# Side-chain changes at an antibody interface with ribosomal protein uL29

The target was bacterial uL29, a protein of the large ribosomal subunit. Its binding site comprised part of one helix, the following loop and the start of the next helix.

Target sequence: MAKSQIIIQDYRKLDAEALVKKIAETRHRLQELQAELAIRKLTNHALIRKTKQELARLKTVQQEKVILASIQPHE

Starting antibody Fv: VH: EVQLVQSGAEVKKPGSSVKVSCKASGYTFTDHYLSWVRQAPGQGLEWMGEINPENGETYYAQKFQGRVTITADESTSTAYMELSSLRSEDTAVYYCARWASVVTEQGYWGQGTLVTVSS VL: NFMLTQPHSVSESPGKTVTISCTRSSGSSFGGFLQWYQQRPGSAPTTVIYRNTRRPSGVPDRFSGSIDSSSNSASLTISGLKTEDEADYYCQSVDFSTHYMVFGGGTKLTVL

Predicted starting complex, target first:
Amino acid sequence: MAKSQIIIQDYRKLDAEALVKKIAETRHRLQELQAELAIRKLTNHALIRKTKQELARLKTVQQEKVILASIQPHE
Amino acid sequence: EVQLVQSGAEVKKPGSSVKVSCKASGYTFTDHYLSWVRQAPGQGLEWMGEINPENGETYYAQKFQGRVTITADESTSTAYMELSSLRSEDTAVYYCARWASVVTEQGYWGQGTLVTVSS
Amino acid sequence: NFMLTQPHSVSESPGKTVTISCTRSSGSSFGGFLQWYQQRPGSAPTTVIYRNTRRPSGVPDRFSGSIDSSSNSASLTISGLKTEDEADYYCQSVDFSTHYMVFGGGTKLTVL
Repeated sequence: MAKSQIIIQDYRKLDAEALVKKIAETRHRLQELQAELAIRKLTNHALIRKTKQELARLKTVQQEKVILASIQPHE
Repeated sequence: EVQLVQSGAEVKKPGSSVKVSCKASGYTFTDHYLSWVRQAPGQGLEWMGEINPENGETYYAQKFQGRVTITADESTSTAYMELSSLRSEDTAVYYCARWASVVTEQGYWGQGTLVTVSS
Repeated sequence: NFMLTQPHSVSESPGKTVTISCTRSSGSSFGGFLQWYQQRPGSAPTTVIYRNTRRPSGVPDRFSGSIDSSSNSASLTISGLKTEDEADYYCQSVDFSTHYMVFGGGTKLTVL
């Protein structure tokens, strides 16, 4: 199983409220990293890319929960 | 442990140049910008410029543009600040600094290098 | 030019609370990039606050930072003053149009 699929499976275990919180935290961290790159505190673009990928995975899982809630998914 | 260790004090004549070194240890030298700040006797802190050690890009405060050159040697994890055409008002303690960030959560300053410019 | 203005000196008794101000001359906001440094005589500065309100590891929680957006100012508050707190304090931020780092003029804290 690819590392990305393992991470997504862990996010699927979060309930909807925990997922909303995790998304907000990850978005805030991304904003902080982007701001520090912009004012030349950091040079490390790879960390920004990784954080963007994590946010995308979280949003994917969130959309899955919205869709599955309309058809009452089983866990 | 992160450390920034600077070269020793220097006495210079007006019109000459000085080159101060700053050796970094305890972190990945190329992951963070490194700044130079000076402090004249009895005065406050003044930002001079910065370098990205990964690619050598520099920014200089307007006041020092044309007189300051900041460089970095990745192989020795050492940054350098060279100030040319020295005047008596350039007498100061010169610091290198790495700012606190959301990644490291800590900032570090070198111990300072006194440069005295006298005739 | 963007400037940060601090009082030249403040004093207070051990055990009391002092607040040191830092006022921006122009610009829209600190943008989360307001720092405070402590400098004892003969020593390099050390960071006591970064990112407006955060303390690096090892800085006592009696040091706190705050922002007042309505007055374009920041404050360093030191409660439970100790004689070891006697030092010069500098605020620092960034000019977002030039990305230059800007320091305040410094404040001498005397603990009487």

The first helix presented E32, E36 and I39, and the loop ran from R40 to N44. Binder residues are labelled VH or VL and numbered sequentially along each chain; unlabelled residues are the target's. All structures and binding effects described here were computed, not measured.

## 1. VH D31L and VH V102A

VH D31 hydrogen-bonded to T43 through its backbone, while VH V102 lay against E32 and E36. With leucine and alanine in their respective places, the complex was predicted to be less stable than the starting one. No reliable pose emerged, leaving the cause unresolved.

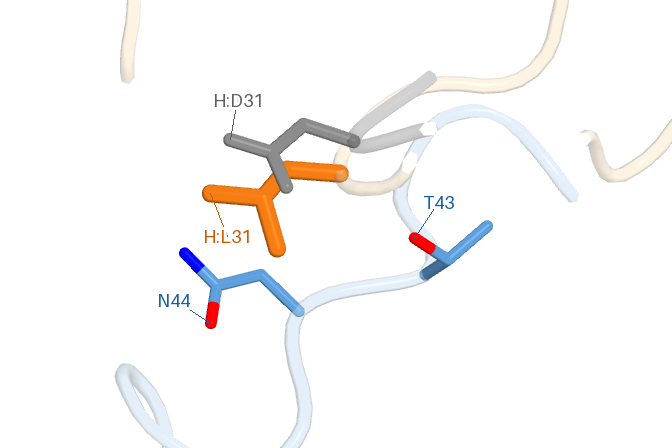
VH D31L beside target T43 and N44, with the old side chain gray, the new one orange and target residues blue. These views use one predicted model apiece and draw its polar contacts as dashes; the text counts only contacts that most of the models share.

## 2. VH E50D

This trial shortened VH E50, which rested against R40 and formed a salt bridge with it. The change helped predicted binding and was kept. Aspartate preserved both interactions. Elsewhere, VH Y33 gained contact with K41 and VL R51 with E32, while VL F96 lost I39 and VL H99 lost A38. The shorter acid may have let the loop settle differently.

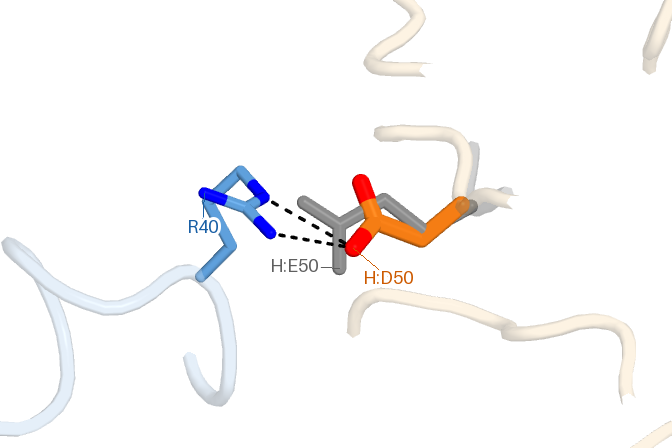
VH E50D beside target R40.

## 3. VH H32Y and VH Y33I

VH H32 only grazed the loop, whereas VH Y33 lay along R40 to T43 and shared a backbone hydrogen bond with K41. Against the best design so far, the double variant's predicted binding was judged worse. It could not be placed confidently, but isoleucine might cover the loop less well than a broad ring.

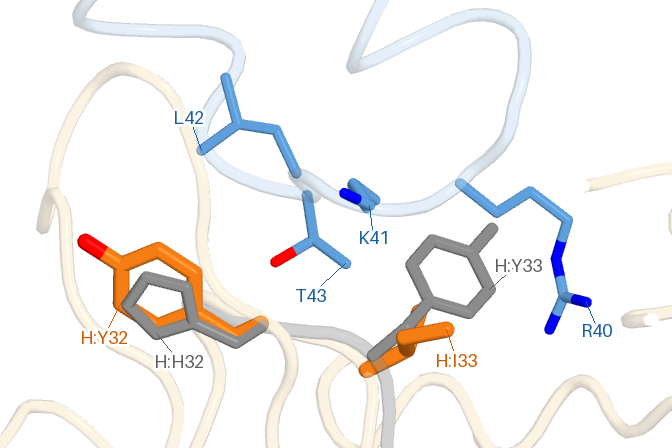
VH H32Y and VH Y33I beside target R40 to T43.

## 4. VH D50W and VL F33Y

These changes replaced the acid paired with R40 and a phenylalanine lying on A35, E36 and I39. Computed binding worsened greatly, and no dependable structure was obtained. A lost charge pair, the bulk of tryptophan or the added hydroxyl could each have contributed.

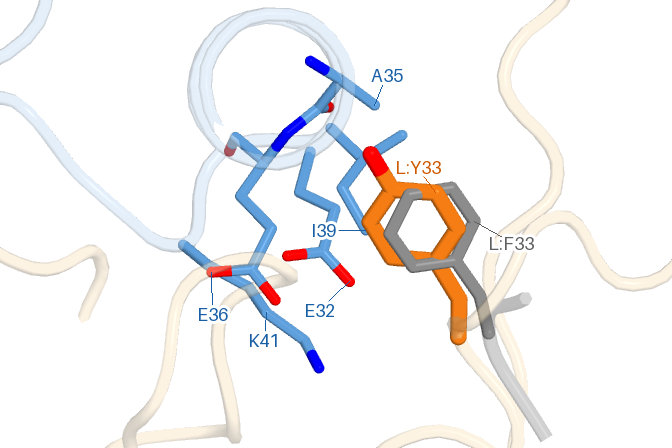
VL F33Y, superimposed on the earlier design's pose, beside target E32, A35, E36, I39 and K41.

## 5. VH S101G and VL R51F

VH S101 made only marginal contact, while VL R51 formed salt bridges with E32 and E36. For this variant, the interface was predicted to bind worse. Its geometry was uncertain, but phenylalanine cannot balance the helix's acids, and glycine may have loosened CDR-H3.

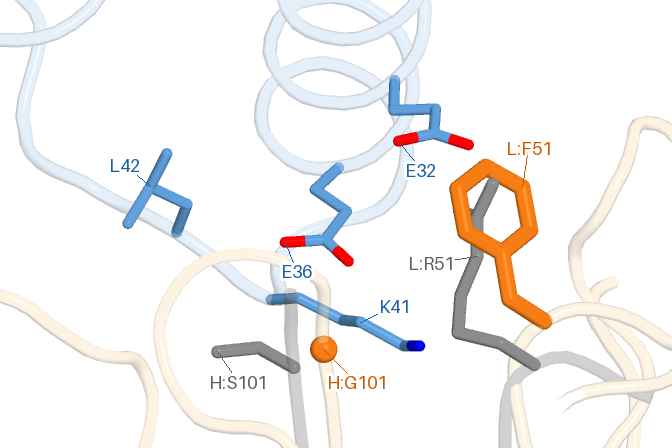
VL R51F and VH S101G beside target E32, E36, K41 and L42.

## 6. VH D31N and VL Q35D

VH D31 held T43 through its backbone, and VL Q35 scarcely reached K41. Once the binder acquired both changes, the modelled complex was more stable, and both were carried forward. VH N31 kept the backbone bonds and added contact with N44, while VL D35 formed a salt bridge with K41. VH H32 also bonded to T43 and VL F33 met K41, although VL R51 released E32. Pairing the lysine plausibly helped, but neither change was tested alone.

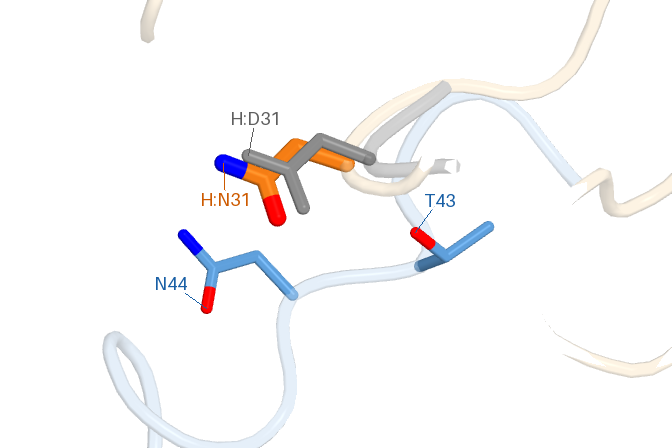
VH D31N beside target T43 and N44.

## 7. VH H32Y

This trial revisited VH H32, whose backbone now bonded to T43. Tyrosine left predicted binding about the same and was not adopted. It kept that bond and added packing against L42. This tolerance suggested that VH Y33I had caused the loss in trial 3, although the background differed.

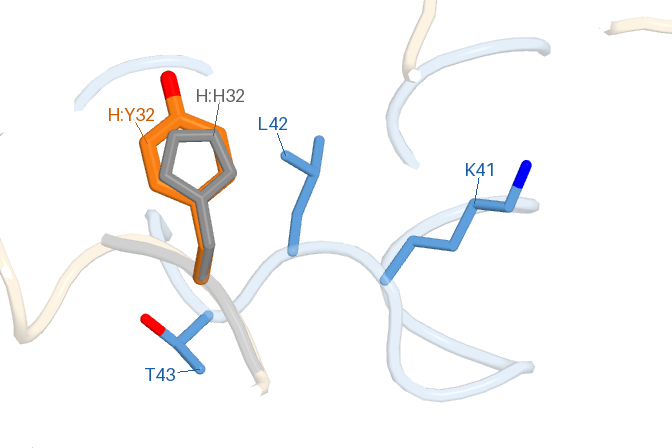
VH H32Y beside target K41, L42 and T43.

## 8. VH N31H and VH Y33E

VH N31 touched T43 and N44, and VH Y33 spanned R40 to T43. The variant's computed binding fell below that of the best design so far. VH H31 kept its predecessor's contacts and added a hydrogen bond to N44. VH E33, however, reached only R40 and K41, and both it and VH A100 lost backbone bonds to K41. Removing the ring was the likelier cause.

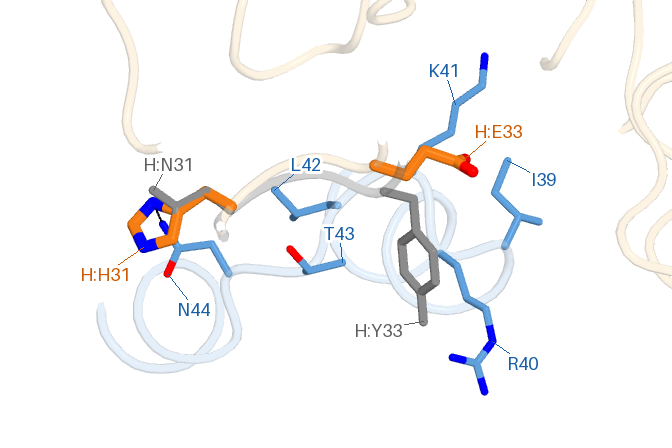
VH Y33E and VH N31H beside target I39 to N44.

## 9. VH D50E and VL H99L

Both original residues engaged R40, VH D50 by a salt bridge and VL H99 through its backbone. Predicted binding held roughly level, and neither change was kept. Glutamate retained the bridge, leucine traded the hydrogen bond for packing against I39 and R40, and VH H32 lost its bond to T43. Given trial 2, leucine may have offset a cost of the longer acid.

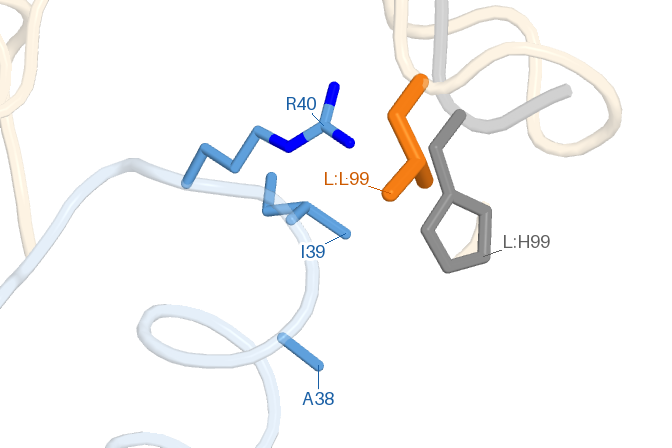
VL H99L beside target A38, I39 and R40.

## 10. VH N52L and VH W99V

VH N52 rested against T43, and VH W99 against K41. With both replaced, the interface was expected to bind far worse, and no trustworthy pose was found. Valine may have left the lysine's long side chain unsupported, or leucine may have suited the polar threonine poorly.

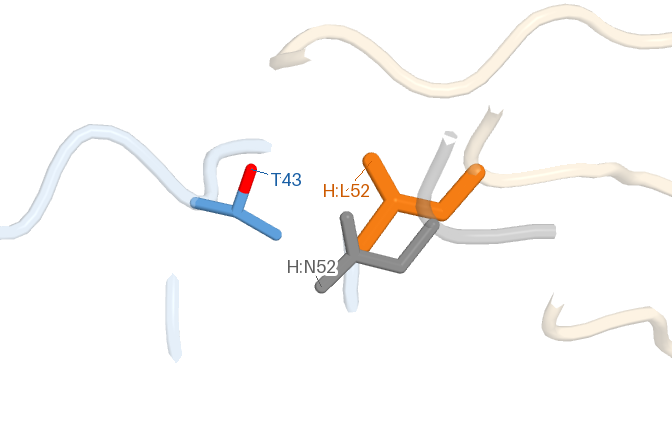
VH N52L beside target T43.

## 11. VH S101D and VL M101W

VH S101 lightly brushed E36 and L42, as VL M101 did I39. With these changes, the complex was predicted to be more stable, and both were retained. Tryptophan packed against I39 and K41 and aspartate against L42, while VH H32 lost its bond to T43. Fuller packing apparently outweighed that loss and any repulsion between the new acid and nearby E36.

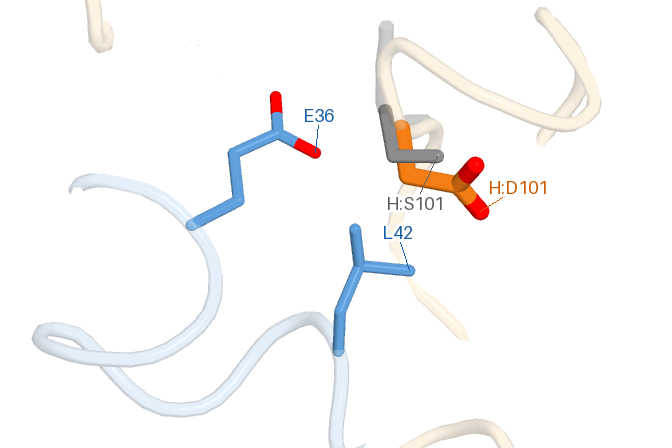
VH S101D beside target E36 and L42.

## 12. VH Y33W

This trial enlarged the ring of VH Y33, which covered R40 to T43. The change made little difference to modelled binding and was set aside. Tryptophan kept the backbone bond to K41 but lost L42, while VH D101 gained K41 and VL F96 regained I39. Either aromatic side chain seemed able to support the loop.

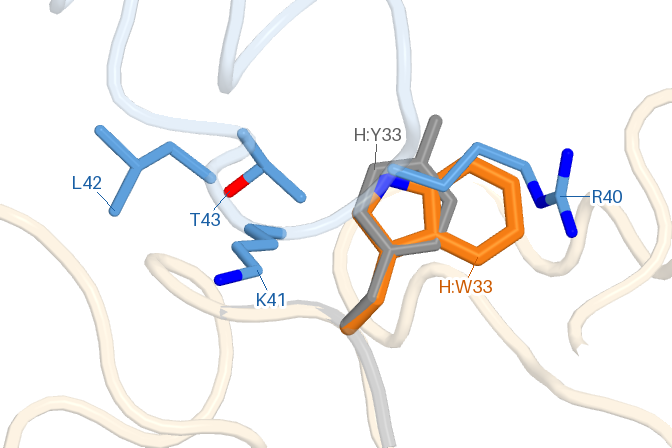
VH Y33W beside target R40 to T43.

## 13. VH N52L and VH V102L

VH N52 touched T43, while VH V102 lay on E32 and E36 with backbone bonds to R29 and E36. Relative to the best design so far, predicted binding was judged far worse. VH L102 reached L33 but lost R29. VH L52 still touched T43, yet VH T30 and VH N31 lost backbone bonding to it, and contact with N44 disappeared. Both variants containing VH N52L fared very poorly, which implicated that change without isolating it.

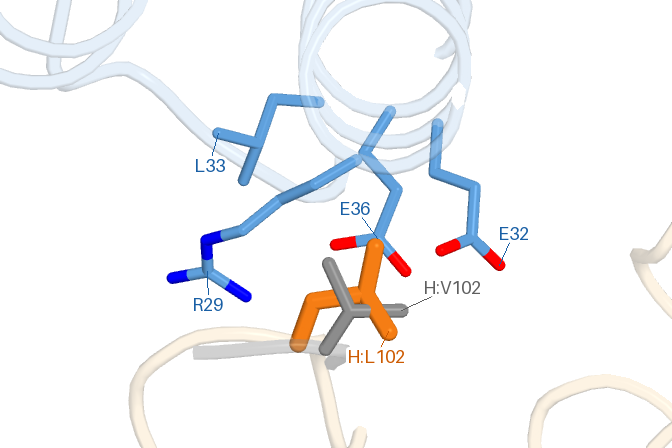
VH V102L beside target R29, E32, L33 and E36.

## 14. VH V102G

Here the valine side chain lying on E32 and E36 was removed. Computed binding worsened. Glycine kept the backbone bond to E36 but lost the packing and the bond to R29, although VL R51 regained E32. Valine probably fitted the helix well, consistent with the poorer variants containing alanine or leucine.

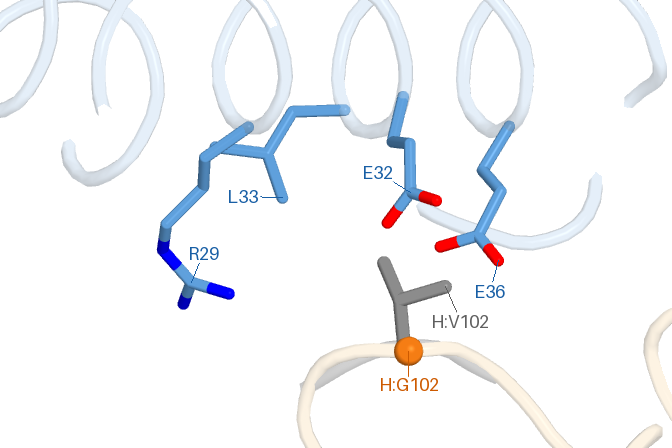
VH V102G beside target R29, E32, L33 and E36.

## 15. VH Y33W and VH D101R

VH Y33 covered the loop, and VH D101 touched L42 near the like-charged E36. For this variant, the modelled interface bound far worse. Arginine formed a salt bridge with E36, but VH V103 lost L42 and L47, and VH V102 lost R29. Since tryptophan alone had been neutral, arginine was probably responsible, its bulk perhaps displacing CDR-H3 despite the favorable charge.

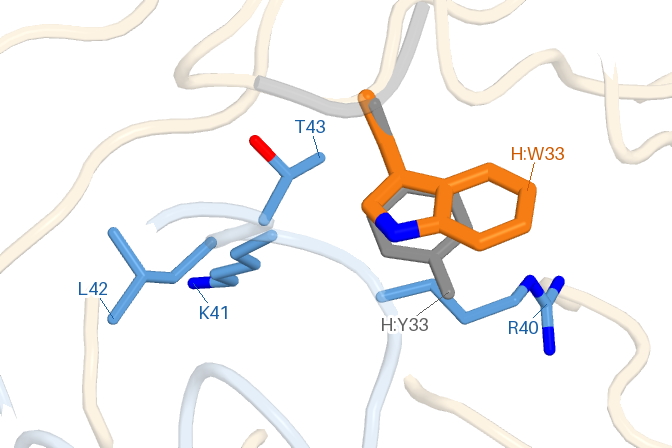
VH Y33W beside target R40 to T43.

## 16. VH D50W and VL R54H

VH D50 formed a salt bridge with R40, as VL R54 did with E32. With both substituted, the complex was predicted to be less stable. Tryptophan still lay against R40 without pairing its charge, and histidine made no consistent contact. VH Y59 also lost R40, and VL W101 lost I39. The missing salt bridges were a likely cause, though their shares could not be separated.

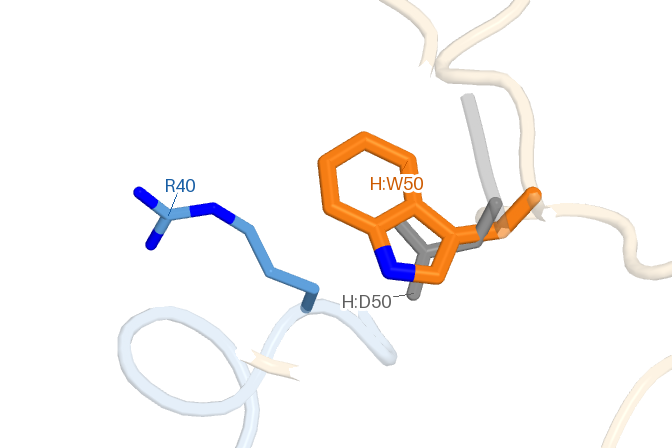
VH D50W beside target R40.

## What the predictions favored

The best design overall came from trial 11 and carried VH D31N, VH E50D, VH S101D, VL Q35D and VL M101W. Its predicted binding was far better than the starting design's, with moderate confidence in the modelled interface.

Final sequence: VH: EVQLVQSGAEVKKPGSSVKVSCKASGYTFTNHYLSWVRQAPGQGLEWMGDINPENGETYYAQKFQGRVTITADESTSTAYMELSSLRSEDTAVYYCARWADVVTEQGYWGQGTLVTVSS VL: NFMLTQPHSVSESPGKTVTISCTRSSGSSFGGFLDWYQQRPGSAPTTVIYRNTRRPSGVPDRFSGSIDSSSNSASLTISGLKTEDEADYYCQSVDFSTHYWVFGGGTKLTVL

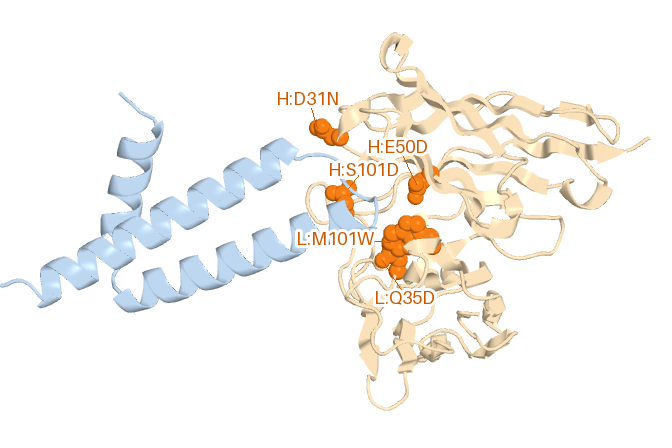
The whole final complex, with the target pale blue, the binder pale orange and side chains that differ from the start as orange spheres.

At the target's loop, the predictions favored short acids at VH 50 and VL 35 to pair with R40 and K41, and aromatic rings at VH 33, VH 99 and VL 101 to pack around K41. Asparagines at VH 31 and VH 52 suited the polar end, around T43. Along the helix, they favored arginines at VL 51 and VL 54 opposite E36 and E32, with valine at VH 102.

They argued against removing those charge pairs, losing the ring at VH 33, or placing leucine at VH 52 or arginine at VH 101, although most of this evidence came from paired changes. Overall, the predictions favored complementary charge wherever it left the packing and backbone bonds around it intact.